The starting design was an antibody Fv modelled against a HicA family toxin from a type II toxin-antitoxin system of Actinomycetes. Its heavy and light chains sat together over a patch of helix, strands and loops. All structures and effects described here came from computational prediction, not experiment.

Target: MPVLVMAPLTSATMGEQWPSLRGRRMRAILERLCGDPVRREGSHCTFRSPKTGELFTFAYHDNREIRGHMVRRILVVDVGLKTEEARREAR

Starting design: VH: QVQLVQSGAEVKKPGASVKLSCKASGYTFTRYDIHWVRQAPGQSLEWLGWIFPYLNVAQYSQKFQDRVTITRDTSARTSYMELSSLRSGDTAVYFCARGLRRNYGDPFGYWGKGTLVTVSS VL: DIQMTQSPDSLAVSLGERATINCKSSQSLLYSPLNLNVFAWYQQKPGQPPKVLIYWGSSRLSGVPDRFSASGSGTDFTLTISSLQAADVAVYYCHQPLKLPFTFGQGTKVEIK

Backbone model:
Amino acid sequence: MPVLVMAPLTSATMGEQWPSLRGRRMRAILERLCGDPVRREGSHCTFRSPKTGELFTFAYHDNREIRGHMVRRILVVDVGLKTEEARREAR
Amino acid sequence: QVQLVQSGAEVKKPGASVKLSCKASGYTFTRYDIHWVRQAPGQSLEWLGWIFPYLNVAQYSQKFQDRVTITRDTSARTSYMELSSLRSGDTAVYFCARGLRRNYGDPFGYWGKGTLVTVSS
Amino acid sequence: DIQMTQSPDSLAVSLGERATINCKSSQSLLYSPLNLNVFAWYQQKPGQPPKVLIYWGSSRLSGVPDRFSASGSGTDFTLTISSLQAADVAVYYCHQPLKLPFTFGQGTKVEIK
Repeated sequence: MPVLVMAPLTSATMGEQWPSLRGRRMRAILERLCGDPVRREGSHCTFRSPKTGELFTFAYHDNREIRGHMVRRILVVDVGLKTEEARREAR
Repeated sequence: QVQLVQSGAEVKKPGASVKLSCKASGYTFTRYDIHWVRQAPGQSLEWLGWIFPYLNVAQYSQKFQDRVTITRDTSARTSYMELSSLRSGDTAVYFCARGLRRNYGDPFGYWGKGTLVTVSS
Repeated sequence: DIQMTQSPDSLAVSLGERATINCKSSQSLLYSPLNLNVFAWYQQKPGQPPKVLIYWGSSRLSGVPDRFSASGSGTDFTLTISSLQAADVAVYYCHQPLKLPFTFGQGTKVEIK
């Protein structure tokens, strides 16, 4: 048995990898999708999703990166976008 | 100066539909939700639903979900609320309202003057 | 649905006296991520649309007189008018924009005794 190439965990193996985004960019996406934050407390921004009607909060700094798994979680779970919609918004 | 200008009073018979308009000015229309709220004579306020114009996404109170449709025309900066299968209990003043800030379901900071809909035989 | 129940239904208060309106929600209005109550008070005068006075439990809207204040948490909330004026004769509504459908209390009519 040849050494199974332990393919690095890639987009094709684990599904498409999500980009990391700077906090500024993530906020801009959320403001487009949800409008202005309902409330801002320090680094915490609270939005209401028009798709779910629910409030959600995330912490960010403009220049700090938000990791790809969190980008996916925010867009798919909190905003309620379908996965493909969320990928398009994150590009 | 945010303004919400609503269409005029309507008199309808039971079983008919009514479509009300709410024309917005003084702000970026697509950045703020529009709510529709009614008040029957001498009664409290009752939320019907909302729309976020950018995404054209509406949510409705379950009580009205089968009969209410909220829409918008972004070029006219106008939201519409249509209520079908009218009954005498639908007699009320119908308000449109905008959230206090650039988005959503915060308190309703800006209100139209309301449109009276009377449903009678 | 979150029910909002106000008390009393009507209240007569002498000019300059304190008016107190209570509101109870059927579920907690605390938004845990911010530790804040998602809750508002509206004033409505005859023939007018409602006007927001206080939101997020205790934030007074700019231009609302400081004789209006709110307190409470969880399920029990209070609007206080510290010194009633003639301009304060109105119906007052509590409101929750936490969960759909957004709901209002039945109203409290405030009159001059």

Binder residues carry H: or L: for the heavy or light chain, numbered sequentially along each, and unprefixed residues belong to the target. CDR-H2 lay against R32, L33, P50 and K51, while CDR-H3 reached D36 through V38. CDR-L1 covered R39, T46, L55 and T57, and both chains converged on R48.

The first design combined H:R102N and L:P33L. H:R102, in CDR-H3, had formed a salt bridge with D36, while L:P33, in CDR-L1, only grazed T57. With these swapped in, the binder was predicted to be far weaker. The model could no longer place it reliably. Losing the salt bridge was a plausible cause, though neither mutation was tested alone.

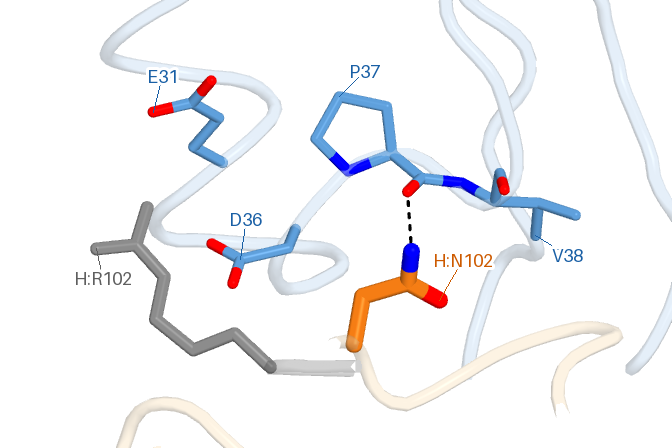
H:R102N near E31, D36, P37 and V38, with the old side chain gray, the new one orange and target residues blue. Dashes in these pictures mark polar contacts in a single prediction; only those that persist from model to model count as bonds in the text.

Consider next L:P33N alone, at that same light contact with T57. Predicted binding stayed about level with the starting design. Asparagine hydrogen-bonded to T57, but H:W50 lost P50 and H:F52 lost L33, which may have offset the gain.

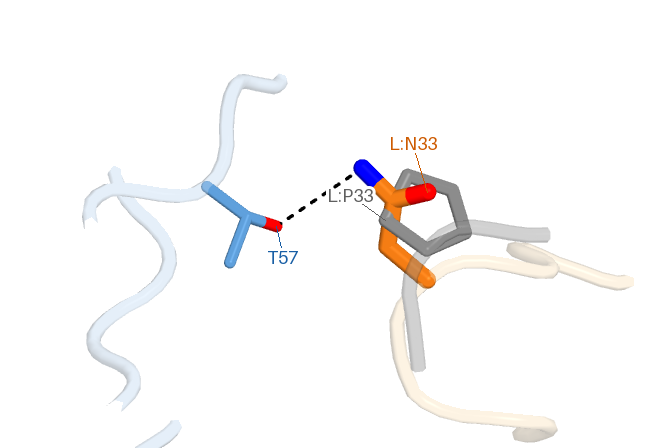
L:P33N beside T57.

H:D33, in CDR-H1, had no steady target contact. With H:D33I in place, modelled binding was stronger, making this the best design so far. Isoleucine made no lasting contact either, but H:W50 gained G53 and L:W56 gained L55, while H:F52 lost L33. Replacing a charge with a hydrophobic group may have resettled neighboring loops. The mutation was kept.

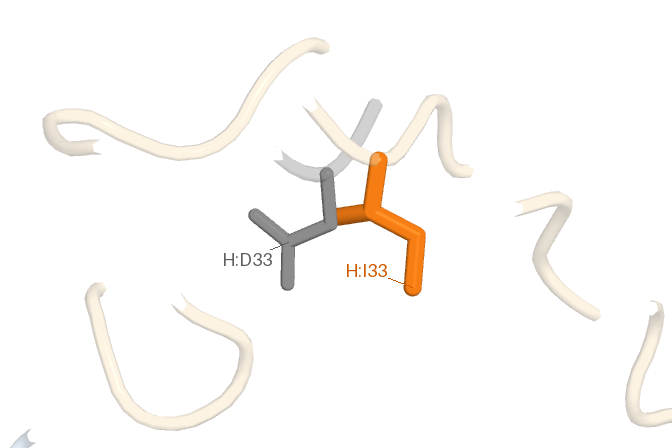
H:D33I, with no target residue close enough to draw.

H:F52W and H:L55Y enlarged CDR-H2 residues that had, respectively, rested on P50 and brushed L33 and P50. The predicted verdict was unchanged binding. Tryptophan spread across L33, P50, K51 and L81, while tyrosine touched L33, L81 and E85 and hydrogen-bonded to E89. The wider footprint brought no evident benefit, and neither mutation was retained.

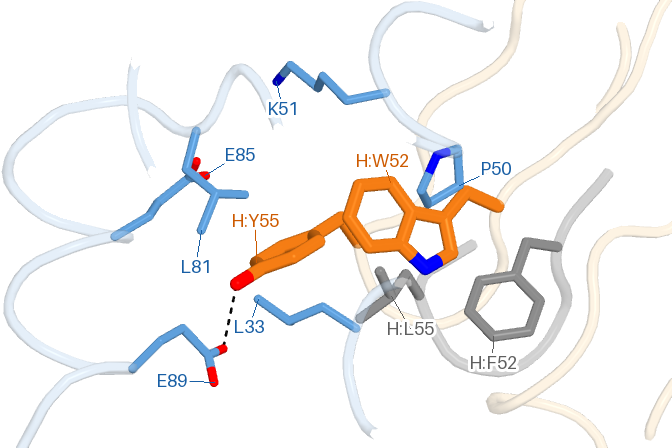
H:F52W and H:L55Y with L33, P50, K51, L81, E85 and E89.

H:G99R added a long side chain in CDR-H3, where glycine had made no steady contact. Computed binding improved greatly over the best design so far. Arginine hydrogen-bonded to the backbone of D36 and P37 and lay against V38. H:R31 gained salt bridges to E31 and D36, and H:Y32 a hydrogen bond to D36, although H:R102 and H:N103 gave up some contacts. Arginine's reach and hydrogen-bond donors probably suited this loop's exposed carbonyls. It was carried forward.

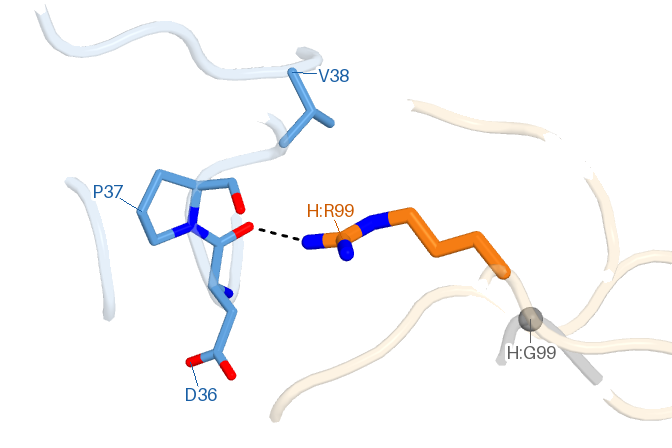
H:G99R beside D36, P37 and V38.

The next design paired H:F52S with L:L36K. The phenylalanine now covered L33, C34, G35 and P50, and the CDR-L1 leucine leaned on R39. The predicted hold on the target became far looser. Serine kept only P50, and lysine made no steady contact. Removing the ring and placing a positive charge near R39 could each have hurt.

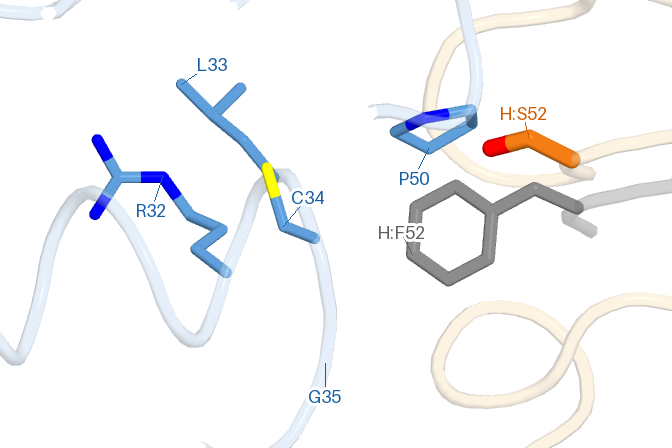
H:F52S with R32, L33, C34, G35 and P50.

H:F52Y revisited that ring, together with L:Y31F in CDR-L1, where tyrosine had touched T46 and L55 and hydrogen-bonded to T57. Swapping them in left expected binding much like that of the best design so far. H:Y52 kept the packing and added hydrogen bonds to the R32 and G35 backbone. L:F31 lost the bonds to T57 but reached F56, and H:R31 lost its bridge to E31. Gains and losses may have cancelled.

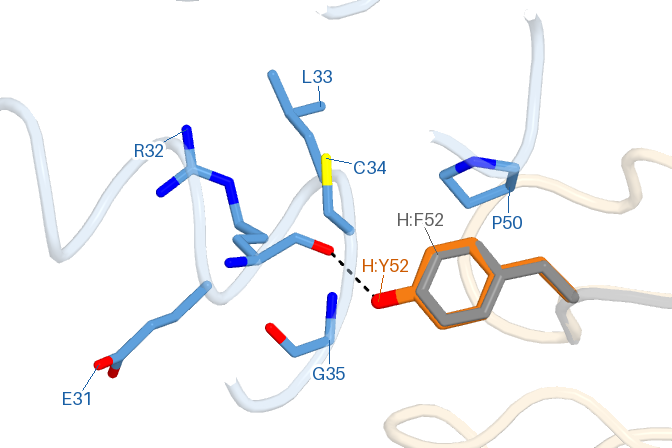
H:F52Y with E31, R32, L33, C34, G35 and P50.

Consider L:F102W, in CDR-L3, where phenylalanine had lain against R48. This worsened predicted binding. Tryptophan still touched R48, so the contacts offered no explanation, though its larger ring may have fitted poorly where the chains meet.

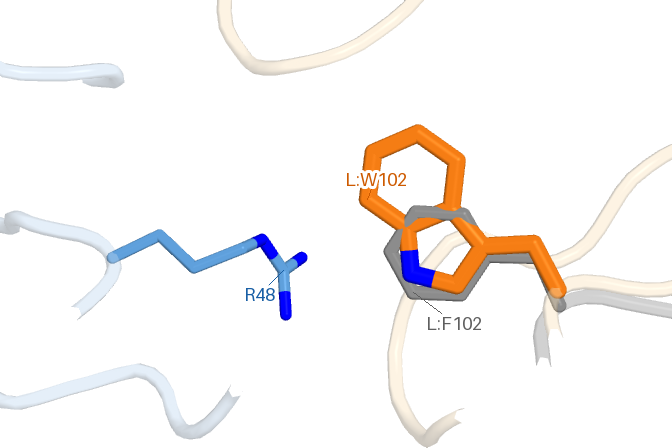
L:F102W beside R48.

H:P107A altered a CDR-H3 proline with no steady contact, and L:Y31P removed the tyrosine that met T46, L55 and T57. With both in place, modelled binding was stronger than for the best design so far. Neither new residue held the target, but H:R102 gained a salt bridge to E31 and a backbone hydrogen bond to D36, while H:G105 lost its bond to V38. Removing one proline and adding another may have reshaped the loops. Both were kept, with the credit unresolved.

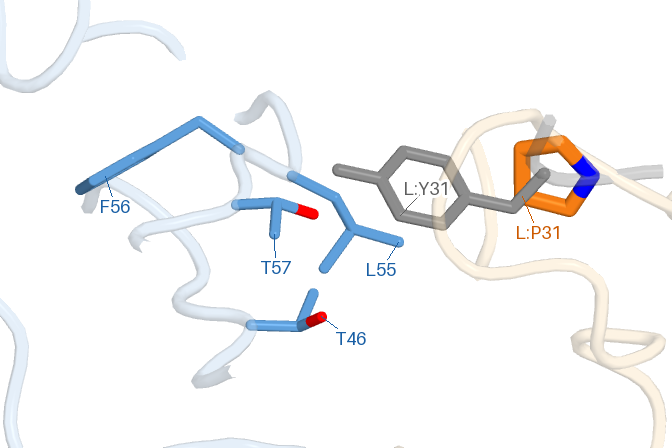
L:Y31P near T46, L55, F56 and T57.

H:R31N came with L:V38M. The CDR-H1 arginine had made a backbone-to-backbone hydrogen bond with D36, and the light-chain valine had barely reached R48 and L55. The computed verdict was no real change. Asparagine preserved that bond, which needs no particular side chain. Methionine met the target's V38, while H:R99 traded V38 for a salt bridge with D36.

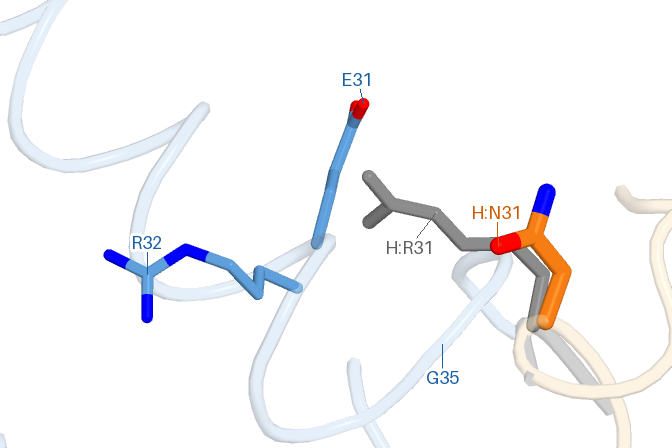
H:R31N near E31, R32 and G35.

H:Y54W and H:D106N replaced a CDR-H2 tyrosine hydrogen-bonded to R32 and a CDR-H3 aspartate that touched V38 and formed a salt bridge with R48. Predicted binding held steady. Tryptophan still rested on R32, without the hydrogen bond, and asparagine only skimmed V38 and R48. H:R99 again bridged to D36, perhaps compensating.

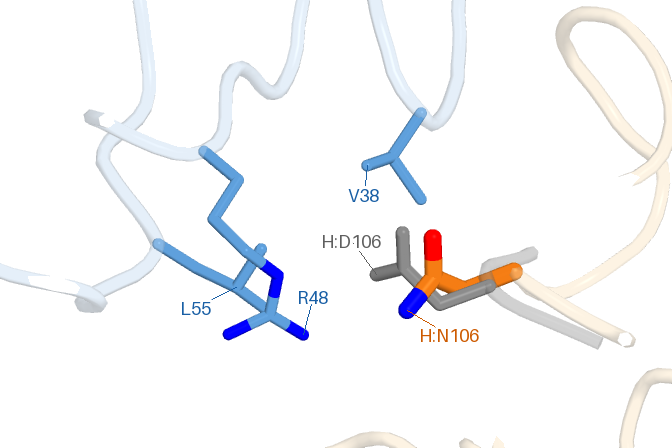
H:D106N with V38, R48 and L55.

H:D106A then removed the same link to R48 on its own. The modelled hold was neither tighter nor looser. Alanine scarcely reached V38 or R48, and H:R99 once more paired with D36. Both substitutions suggested that the aspartate was dispensable.

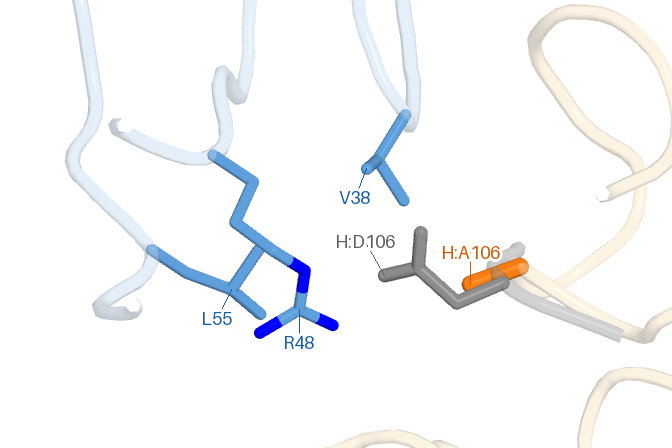
H:D106A with V38, R48 and L55.

H:W50, in CDR-H2, had covered R48, P50 and G53. Swapping in H:W50Q gave a binder predicted to match the best design so far. Glutamine made no steady contact, H:V57 lost P50, and H:R31 picked up E31. Why losing so broad a ring cost so little remained unclear.

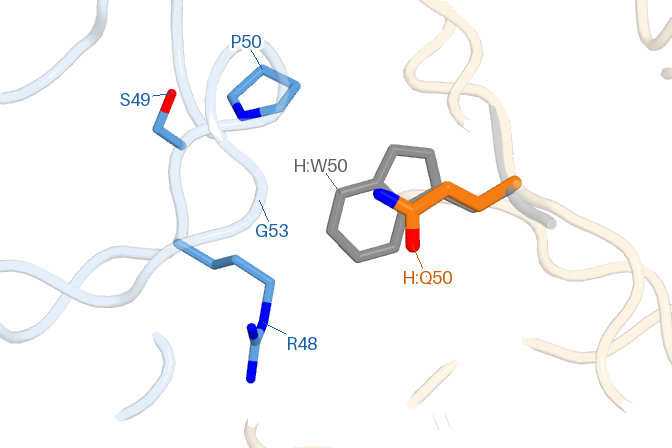
H:W50Q near R48, S49, P50 and G53.

Consider L:L36D with L:F102Y, replacing residues that rested on R39 and R48, respectively. The pair left expected binding about where it was. Aspartate formed a salt bridge with R39 and tyrosine hydrogen-bonded to R48. Both suited arginine chemically, but the cost of shedding water, or packing lost at V38, P50 and T57, may have absorbed any gain.

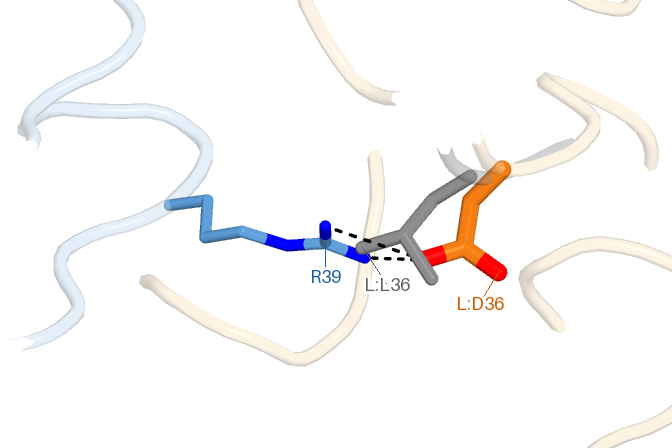
L:L36D beside R39.

H:L55M changed a CDR-H2 leucine lying against L33. With it in place, predicted binding was about the same as for the best design so far. Methionine kept L33 and also reached K51, apparently an equivalent hydrophobic fit.

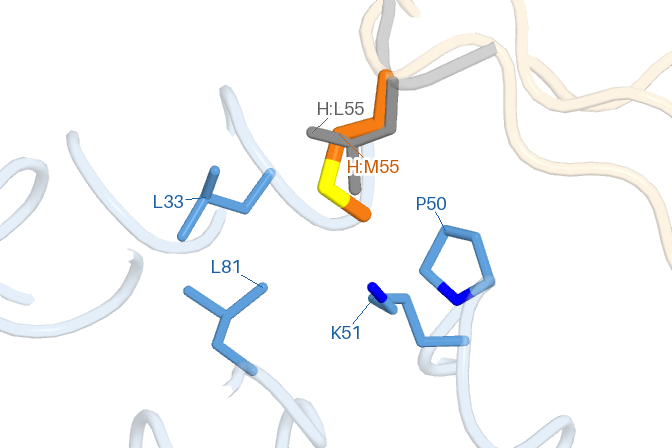
H:L55M with L33, P50, K51 and L81.

The best design overall carried H:D33I, H:G99R, H:P107A and L:Y31P. It was predicted to bind far better than the start, with a confidently modelled interface.

Final design: VH: QVQLVQSGAEVKKPGASVKLSCKASGYTFTRYIIHWVRQAPGQSLEWLGWIFPYLNVAQYSQKFQDRVTITRDTSARTSYMELSSLRSGDTAVYFCARRLRRNYGDAFGYWGKGTLVTVSS VL: DIQMTQSPDSLAVSLGERATINCKSSQSLLPSPLNLNVFAWYQQKPGQPPKVLIYWGSSRLSGVPDRFSASGSGTDFTLTISSLQAADVAVYYCHQPLKLPFTFGQGTKVEIK

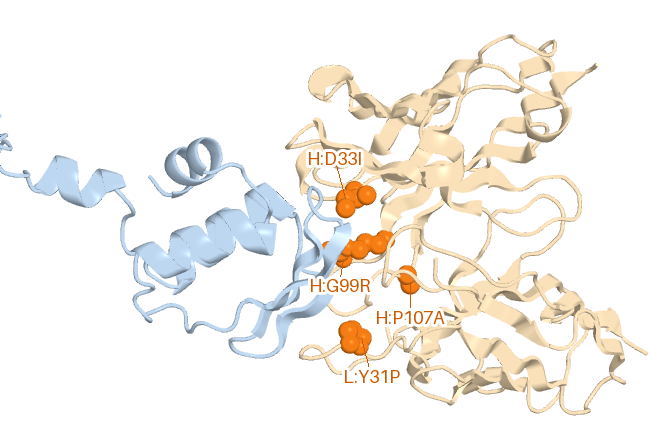
The final complex, with the target pale blue, the binder pale orange and side chains that differ from the start shown as orange spheres.

Against this target, the predictions favored long, positive hydrogen-bond donors facing E31 and the D36 to V38 stretch. Arginine at H:99 gave the clearest gain, and arginine at H:102 appeared worth preserving. They also favored an aromatic ring at H:52 over L33 and P50, and phenylalanine or perhaps tyrosine at L:102 against R48. Away from direct contact, isoleucine at H:33 helped, as did H:A107 and L:P31 together. H:31, H:50, H:54, H:55 and H:106 tolerated the substitutions tried, and extra contacts alone often changed little.

The predictions argued against tryptophan at L:102. Less certainly, since each came in a pair, they argued against asparagine at H:102, leucine at L:33, serine at H:52 and lysine at L:36 beside R39.